A phenylalanine on one of the target's helices lends an aromatic face to this binding site, which also takes in several charged side chains and a threonine-bearing loop. The target is a response regulatory domain-containing protein from unclassified Ignavibacteria, and the binder is an 88-residue helical minibinder. All structures and binding effects described here are computed, and none has been measured.

Target sequence: MNILIVDDSPQIRINLKKFLSEIKGINVSGEAESSGDAVELINKIKPELIILDVELKNSSGFDVLKYVKKNMHSIVIMFTNHSSGYKNKAQAERADFFFDKTTELDKLLTTIKDLI

Starting binder: MNLVEFYDKLLKAKKPLSPEDLEEIKKQVDEVIENGGIEEIAKGLLLLTKYYFYLVDNDKPGAEEIQEEVDKLFDRLQEAKKEEEAKQ

Predicted complex (target, then binder):
Amino acid sequence: MNILIVDDSPQIRINLKKFLSEIKGINVSGEAESSGDAVELINKIKPELIILDVELKNSSGFDVLKYVKKNMHSIVIMFTNHSSGYKNKAQAERADFFFDKTTELDKLLTTIKDLI
Amino acid sequence: MNLVEFYDKLLKAKKPLSPEDLEEIKKQVDEVIENGGIEEIAKGLLLLTKYYFYLVDNDKPGAEEIQEEVDKLFDRLQEAKKEEEAKQ
């Protein structure tokens, strides 16, 4: 299962990759820091799953979510710092999952394992 | 106070990292590395990484020091897994 990580922090992506390396059957096929770079990579690598932050470099993860839901079949897991305000919008825009970085890393990992 | 209780307090309170908190984290990490099995090491790594994500995304001081402890737990986890495989 090919995974794209979209987050504007290299430090967060490095640590996510450490945990993902413990899961058999997945491969992190790319990384992006902005919505534009993410859409470009999505078209090139056609990831099966996207881990997507809302707050990106000069852009919004919701732009990526809208693009994917219109054009692709990828599973989108929103993985973001914190806000009850984003959860309702993520549901309205049909994110497959929504998890908080500071409290729900366990749920992210379990969900990915279950999707293999 | 155990590792779970300590990190739950820090994450829930959203406290900045004090020097005293850092010293306690280092002590607990060292104890887990010395005395913990694979499951205890992996749990500590997960909890500390969640706190690290809080510090990084909120531009709080102490993230670099916590990353050092995360790296120690990760390296120990890989070593412990290799030791377990070698016994089989």
């Amino acid at each position: 299962m090919n995974i794209l990580i979209v987050d504007d922090s290299p430090q967060i992506r490095i640590n996510l990759k450490k945990f993902l390396s413990e899961i058999k059957g997945i491969n992190v096929s790319g990384e992006a820091e902005s919505s534009g770079d993410a859409v470009e990579l999505i078209n090139k690598i056609k990831p099966e799953l996207i881990i997507l932050d809302v707050e990106l470099k000069n852009s919004s993860g919701f732009d990526v979510l809208k693009y994917v839901k219109k054009n692709m079949h990828s599973i989108v897991i929103m993985f973001t710092n914190h806000s009850s305000g984003y959860k309702n919008k993520a549901q309205a825009e049909r994110a497959d999952f929504f998890f908080d970085k500071t409290t729900e890393l366990d749920k992210l990992l379990t969900t990915i394992k279950d999707l293999i | 106070m155990n590792l779970v209780e300590f990190y739950d307090k820090l994450l829930k309170a959203k406290k900045p990292l004090s020097p005293e908190d850092l010293e306690e984290i280092k002590k607990q990490v060292d104890e887990v590395i010395e005395n913990g099995g694979i499951e205890e090491i992996a749990k500590g790594l997960l909890l500390l990484t969640k706190y690290y994500f809080y510090l990084v995304d909120n531009d709080k001081p102490g993230a670099e020091e916590i990353q050092e402890e995360v790296d120690k737990l990760f390296d120990r986890l890989q070593e412990a897994k290799k030791e377990e495989e070698a016994k089989q």

Mutations are always in the binder. Each variant is built on, and compared with, the reference, meaning the best design so far.

Q: What does K50->Y + F74->A, in helices 3 and 4, do to the starting design?

A: Predicted affinity is lower. Y50 trades a salt bridge with target D106 for hydrogen bonds to that residue and the nearby backbone, while A74 no longer reaches target K18. Binder L46, T49 and F53 also lose some packing, which may outweigh the new bonds.

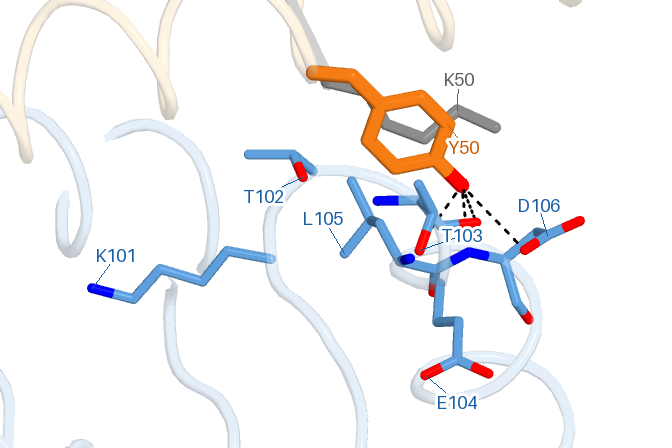
K50->Y beside target residues K101 to D106, with the old side chain gray, the new one orange and the target's residues blue. Only one of the repeated predictions is pictured each time, with dashes for its possible hydrogen bonds; the discussion ignores those that don't recur across predictions.

Q: How does L45->D + F53->Y + F74->W fare?

A: It ranks far worse, and no reliable pose emerges. Binder L45 lay against target F19, and F53 sat among target I12, N15, L16, F79, K101 and L105. A charge or hydroxyl may be costly in such largely nonpolar surroundings.

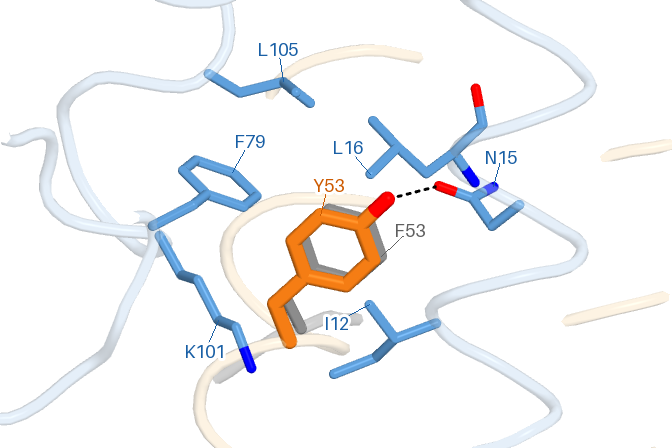
F53->Y among target I12, L16, F79 and L105.

Q: What about F53->D + D57->W, both in helix 3?

A: Predicted affinity falls sharply, and the binder's placement is uncertain. The mutations remove both the phenyl ring and D57's salt bridge with target K101. A carboxylate is probably a poor replacement among hydrophobic neighbours.

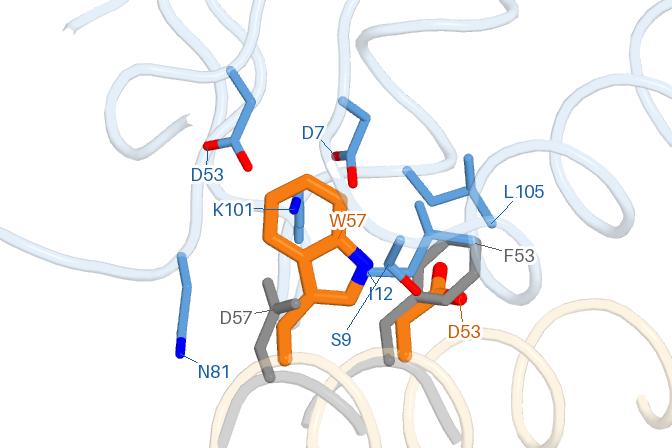
F53->D + D57->W, laid onto the earlier design's pose, near target I12, N81, K101 and L105.

Q: What follows from K14->R in a loop + K50->Q in helix 3?

A: The modelled interface improves greatly, and this becomes the reference. Q50 gives up the salt bridge with target D106 but hydrogen-bonds to the backbone of target T102 and L105. An amide both donates and accepts hydrogen bonds, which likely suits exposed backbone. R14 also gains a bond to target T102, so either mutation could contribute.

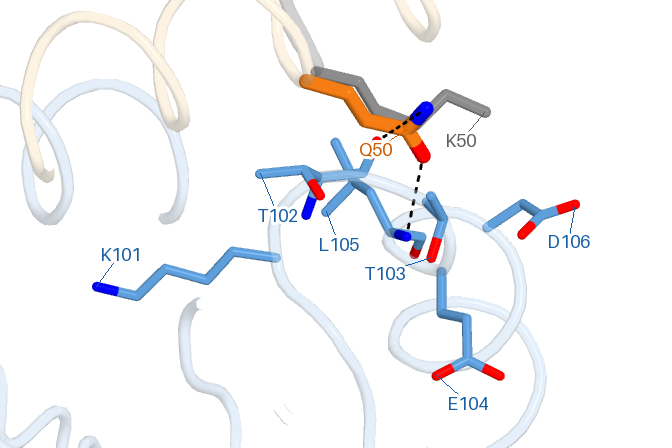
K50->Q beside target T102, T103, L105 and D106.

Q: How does F53->R + Q67->K compare?

A: Predicted affinity is far lower, with no trustworthy pose. Arginine brings charge to the phenylalanine's hydrophobic site, a plausible cause, though the Q67 amide that bonded to target N15 is also gone.

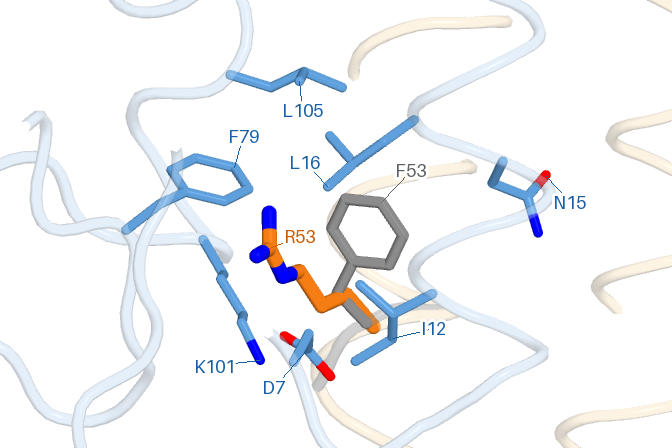
F53->R, laid onto the earlier design's pose, among target I12, F79, K101 and L105.

Q: What is the effect of L46->F + D71->N + F74->L?

A: The modelled interface deteriorates markedly. F46 reaches target F19 and L109 in addition to L105 and D106, and L74 still touches target K18. N71, however, reduces a salt bridge with target K18 to a hydrogen bond. Lost charge pairing or crowding by the ring could be responsible.

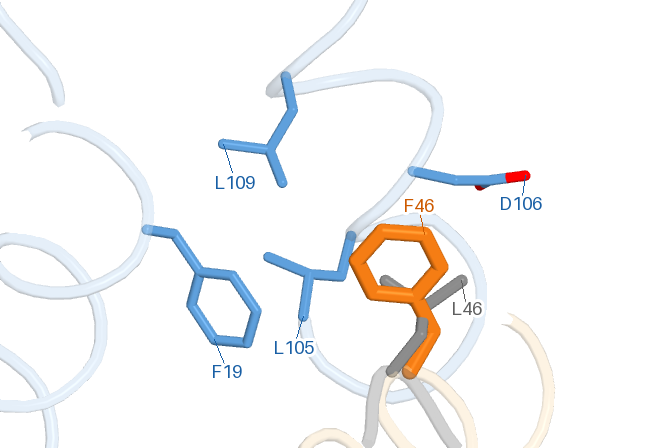
L46->F with target F19, L105, D106 and L109.

Q: And A13->G in helix 1 + L46->I in helix 3?

A: This variant ranks better, and both mutations are carried forward. I46 rests on target L105 and D106 just as leucine did, and position 13 makes no lasting contact. Binder Q78 gains packing against target E22, but the contacts do not clearly explain the gain.

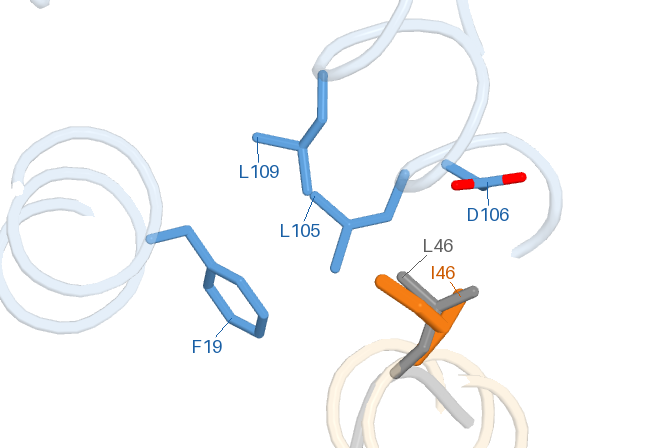
L46->I beside target L105 and D106.

Q: Where does Q50->K + A86->E leave the design?

A: Predicted affinity falls steeply. K50 restores the salt bridge with target D106, but exchanges glutamine's backbone bonds to target T102, E104 and L105 for a bond to T103. Since position 86 stays off the target, glutamine was probably the main source of the earlier large gain.

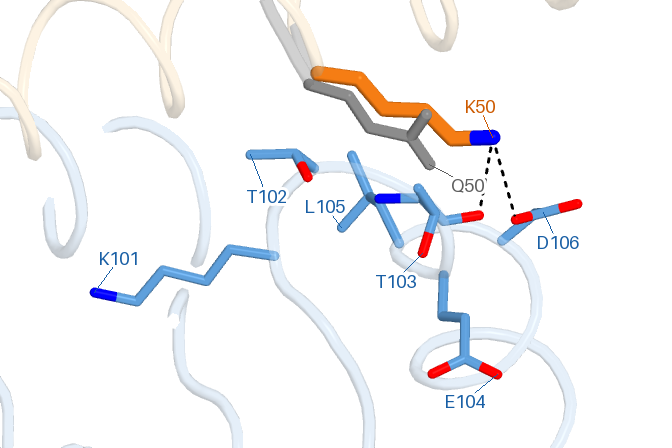
Q50->K along target residues K101 to D106.

Q: What happens with R14->K + Q50->F + F53->A?

A: The variant ranks much worse and cannot be placed with confidence. R14 no longer had a stable target contact, so the other mutations are likelier causes. F50 cannot make glutamine's side-chain hydrogen bonds, and A53 would leave the ring's space mostly empty.

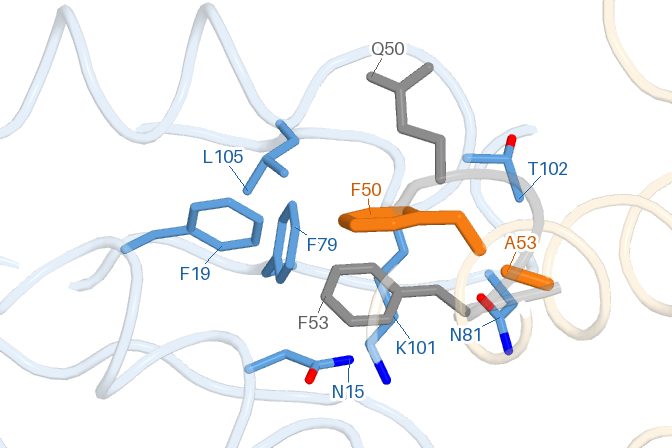
Q50->F + F53->A near target F79, K101, T102 and L105.

Q: How does L45->Q + Q50->Y + Q78->N turn out?

A: Predicted affinity is much lower. Y50 bonds to target T103, L105 and D106, but binder F53 loses target L105, as it did in the earlier Y50 variant. The bulky tyrosine may disturb neighbouring packing. Q45 also puts a polar group against target F19, and the shorter N78 only grazes target E22.

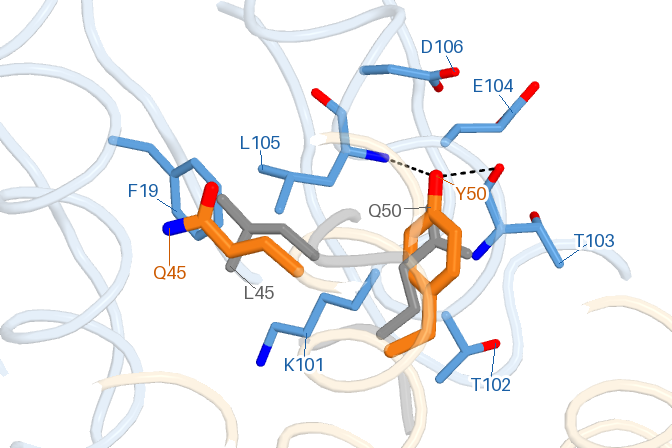
Q50->Y + L45->Q with target F19 and residues K101 to D106.

Q: What does R14->E + D57->V do?

A: Predicted affinity is about the same, so the reference stands. Position 14 remains out of steady contact. V57 still meets target N81 and loses the salt bridge with K101, but it also removes a negative charge close to the target's D7 and D53. These effects may cancel.

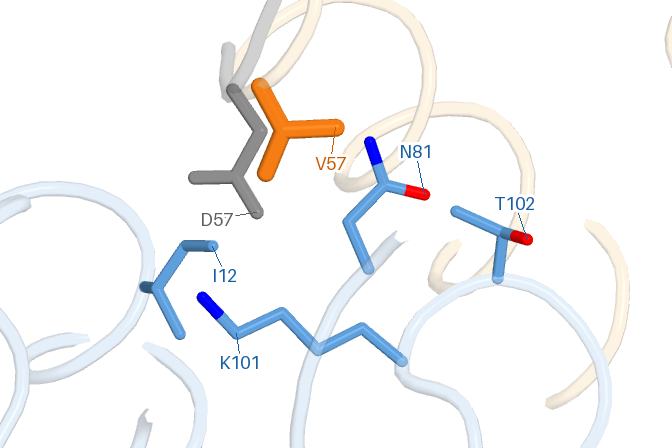
D57->V near target I12, N81 and K101.

Q: What comes of Y52->N in helix 3 + F74->Y in helix 4?

A: The ranking hardly moves, and neither mutation is kept. N52 only brushes target Q11 and N15, where tyrosine packed, while binder T49 gains contact with N15 and Q67 bonds to Q11. Y74 stays on target K18 and hydrogen-bonds to E22. Gains and losses seem to balance.

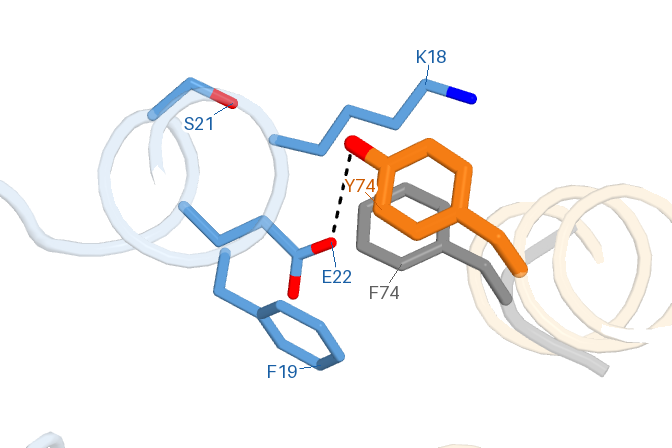
F74->Y beside target K18, F19 and E22.

Q: How does the binder respond to L45->A + F53->L?

A: The modelled interface deteriorates badly. A45 still touches target F19, but L53 keeps only target I12 and K101, losing N15, F79 and L105. Binder V56 loses its packing and D57 its salt bridge. Being hydrophobic appears insufficient at position 53 without the ring's size and shape.

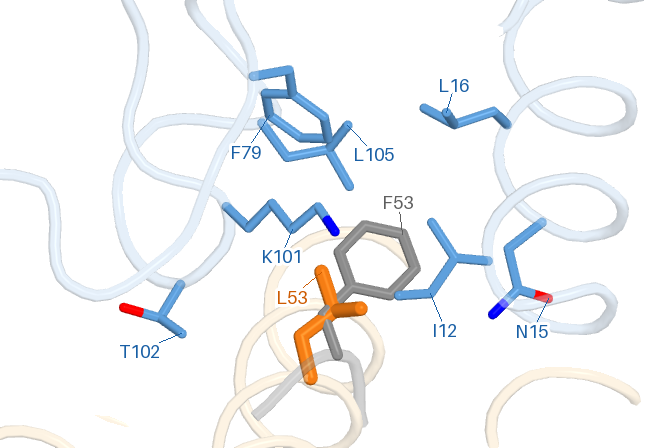
F53->L among target I12, N15, F79, K101 and L105.

Q: What about L45->N + Q50->R + F74->L?

A: It ranks far worse. R50 bonds to the backbone of target T102 and T103 but misses glutamine's bonds to E104 and L105, perhaps because it cannot accept hydrogen bonds. N45 sets an amide against target F19 and L74 loses target E22, so the cause may be shared.

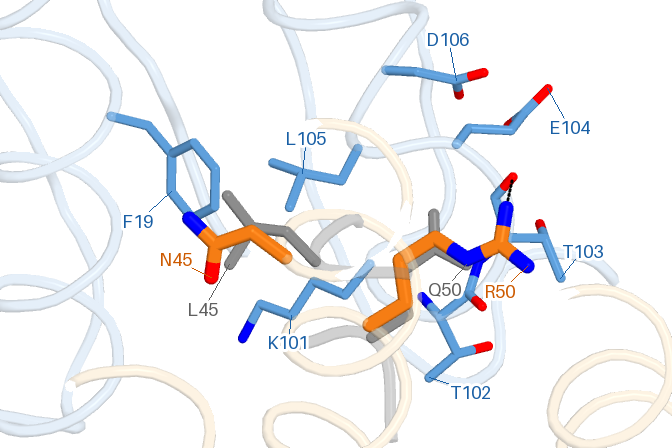
Q50->R + L45->N with target F19 and residues K101 to D106.

Q: What results from L11->K + Y54->F + F74->R, each in a different helix?

A: Predicted affinity is essentially unchanged, and the reference stays. Position 11 shifts from target T102 to T103, while F54 settles against T102. R74 bonds to target N15 but brings positive charge close to K18, possibly offsetting that gain.

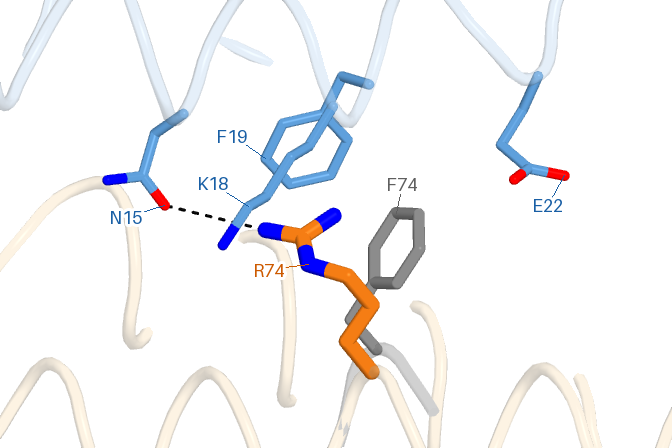
F74->R near target N15, K18 and E22.

Q: How does T49->L + D57->W perform?

A: Predicted affinity falls a long way. L49 adds target N15 to threonine's contacts with F19 and L105. W57 lies against target N81 and H82 without the K101 salt bridge, and binder V56 loses target I12. The V57 variant tolerated losing that bridge, so added bulk at either position is the likelier problem.

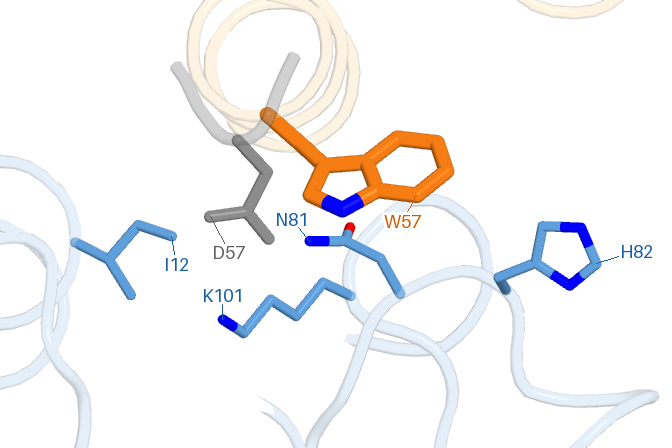
D57->W near target N81, H82 and K101.

Q: What does Y54->N + F74->D change?

A: The variant ranks worse. N54 contacts target T102, but D74 scarcely reaches target K18, forms no salt bridge with it and loses E22. The A74 variant also lost ground, suggesting that this position needs enough length to cover the lysine.

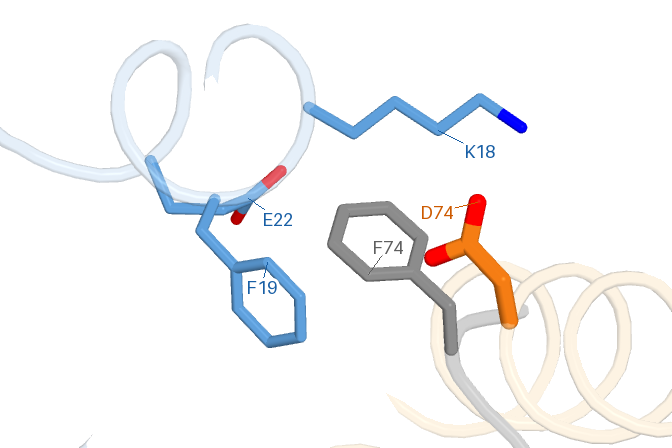
F74->D beside target K18, F19 and E22.

Q: What is the outcome of Y7->L + I41->T + Y52->N?

A: Predicted affinity rises, and this becomes the reference. Positions 7 and 41 make no steady target contact. N52 now hydrogen-bonds to target Q11, as do binder Q67 and the backbone of A63, while T49 gains target N15. The smaller side chain may let these neighbours approach. Yet Y52->N brought no net gain when paired with F74->Y, so it cannot take sole credit.

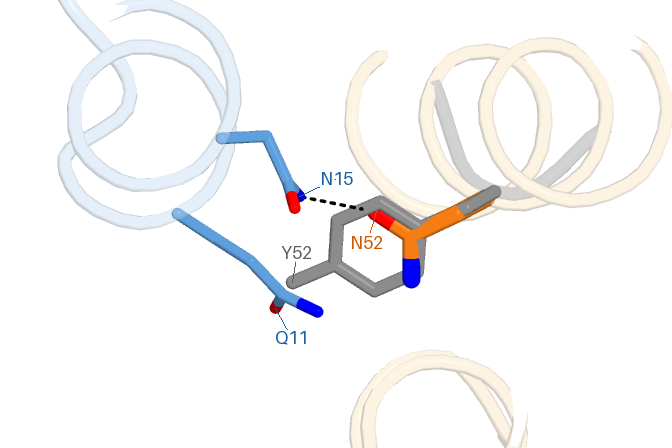
Y52->N with target Q11 and N15.

That variant is the best overall, with a confidently modelled interface and a predicted affinity far higher than at the start. It carries Y7->L + A13->G + K14->R + I41->T + L46->I + K50->Q + Y52->N.

Final binder: MNLVEFLDKLLKGRKPLSPEDLEEIKKQVDEVIENGGIEETAKGLILLTQYNFYLVDNDKPGAEEIQEEVDKLFDRLQEAKKEEEAKQ

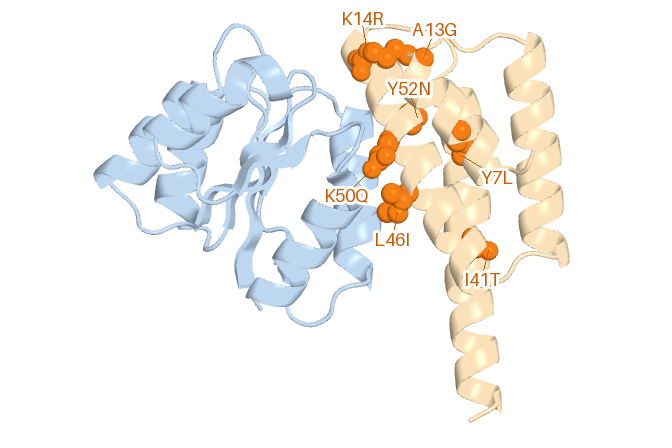
The whole final complex, with the target pale blue, the binder pale orange and side chains that differ from the start as orange spheres.

The predictions favor an interface centred on binder helix 3, with phenylalanine at 53 against target I12, F79 and L105, and glutamine at 50 bonding to the backbone of target T102, E104 and L105. Around these they favor leucine at 45 on target F19, isoleucine at 46 on target L105, and compact side chains at 49 and 57. On the polar side, they favor amides at 52 and 67 for target Q11 and N15, an acid at 71 for target K18, and an aromatic or long side chain at 74.

They disfavor replacing F53, charged or aromatic residues at 50, polar or small ones at 45, tryptophan at 57, and short side chains at 74. Because every variant combines mutations, these preferences are inferences, best supported at positions 50 and 53.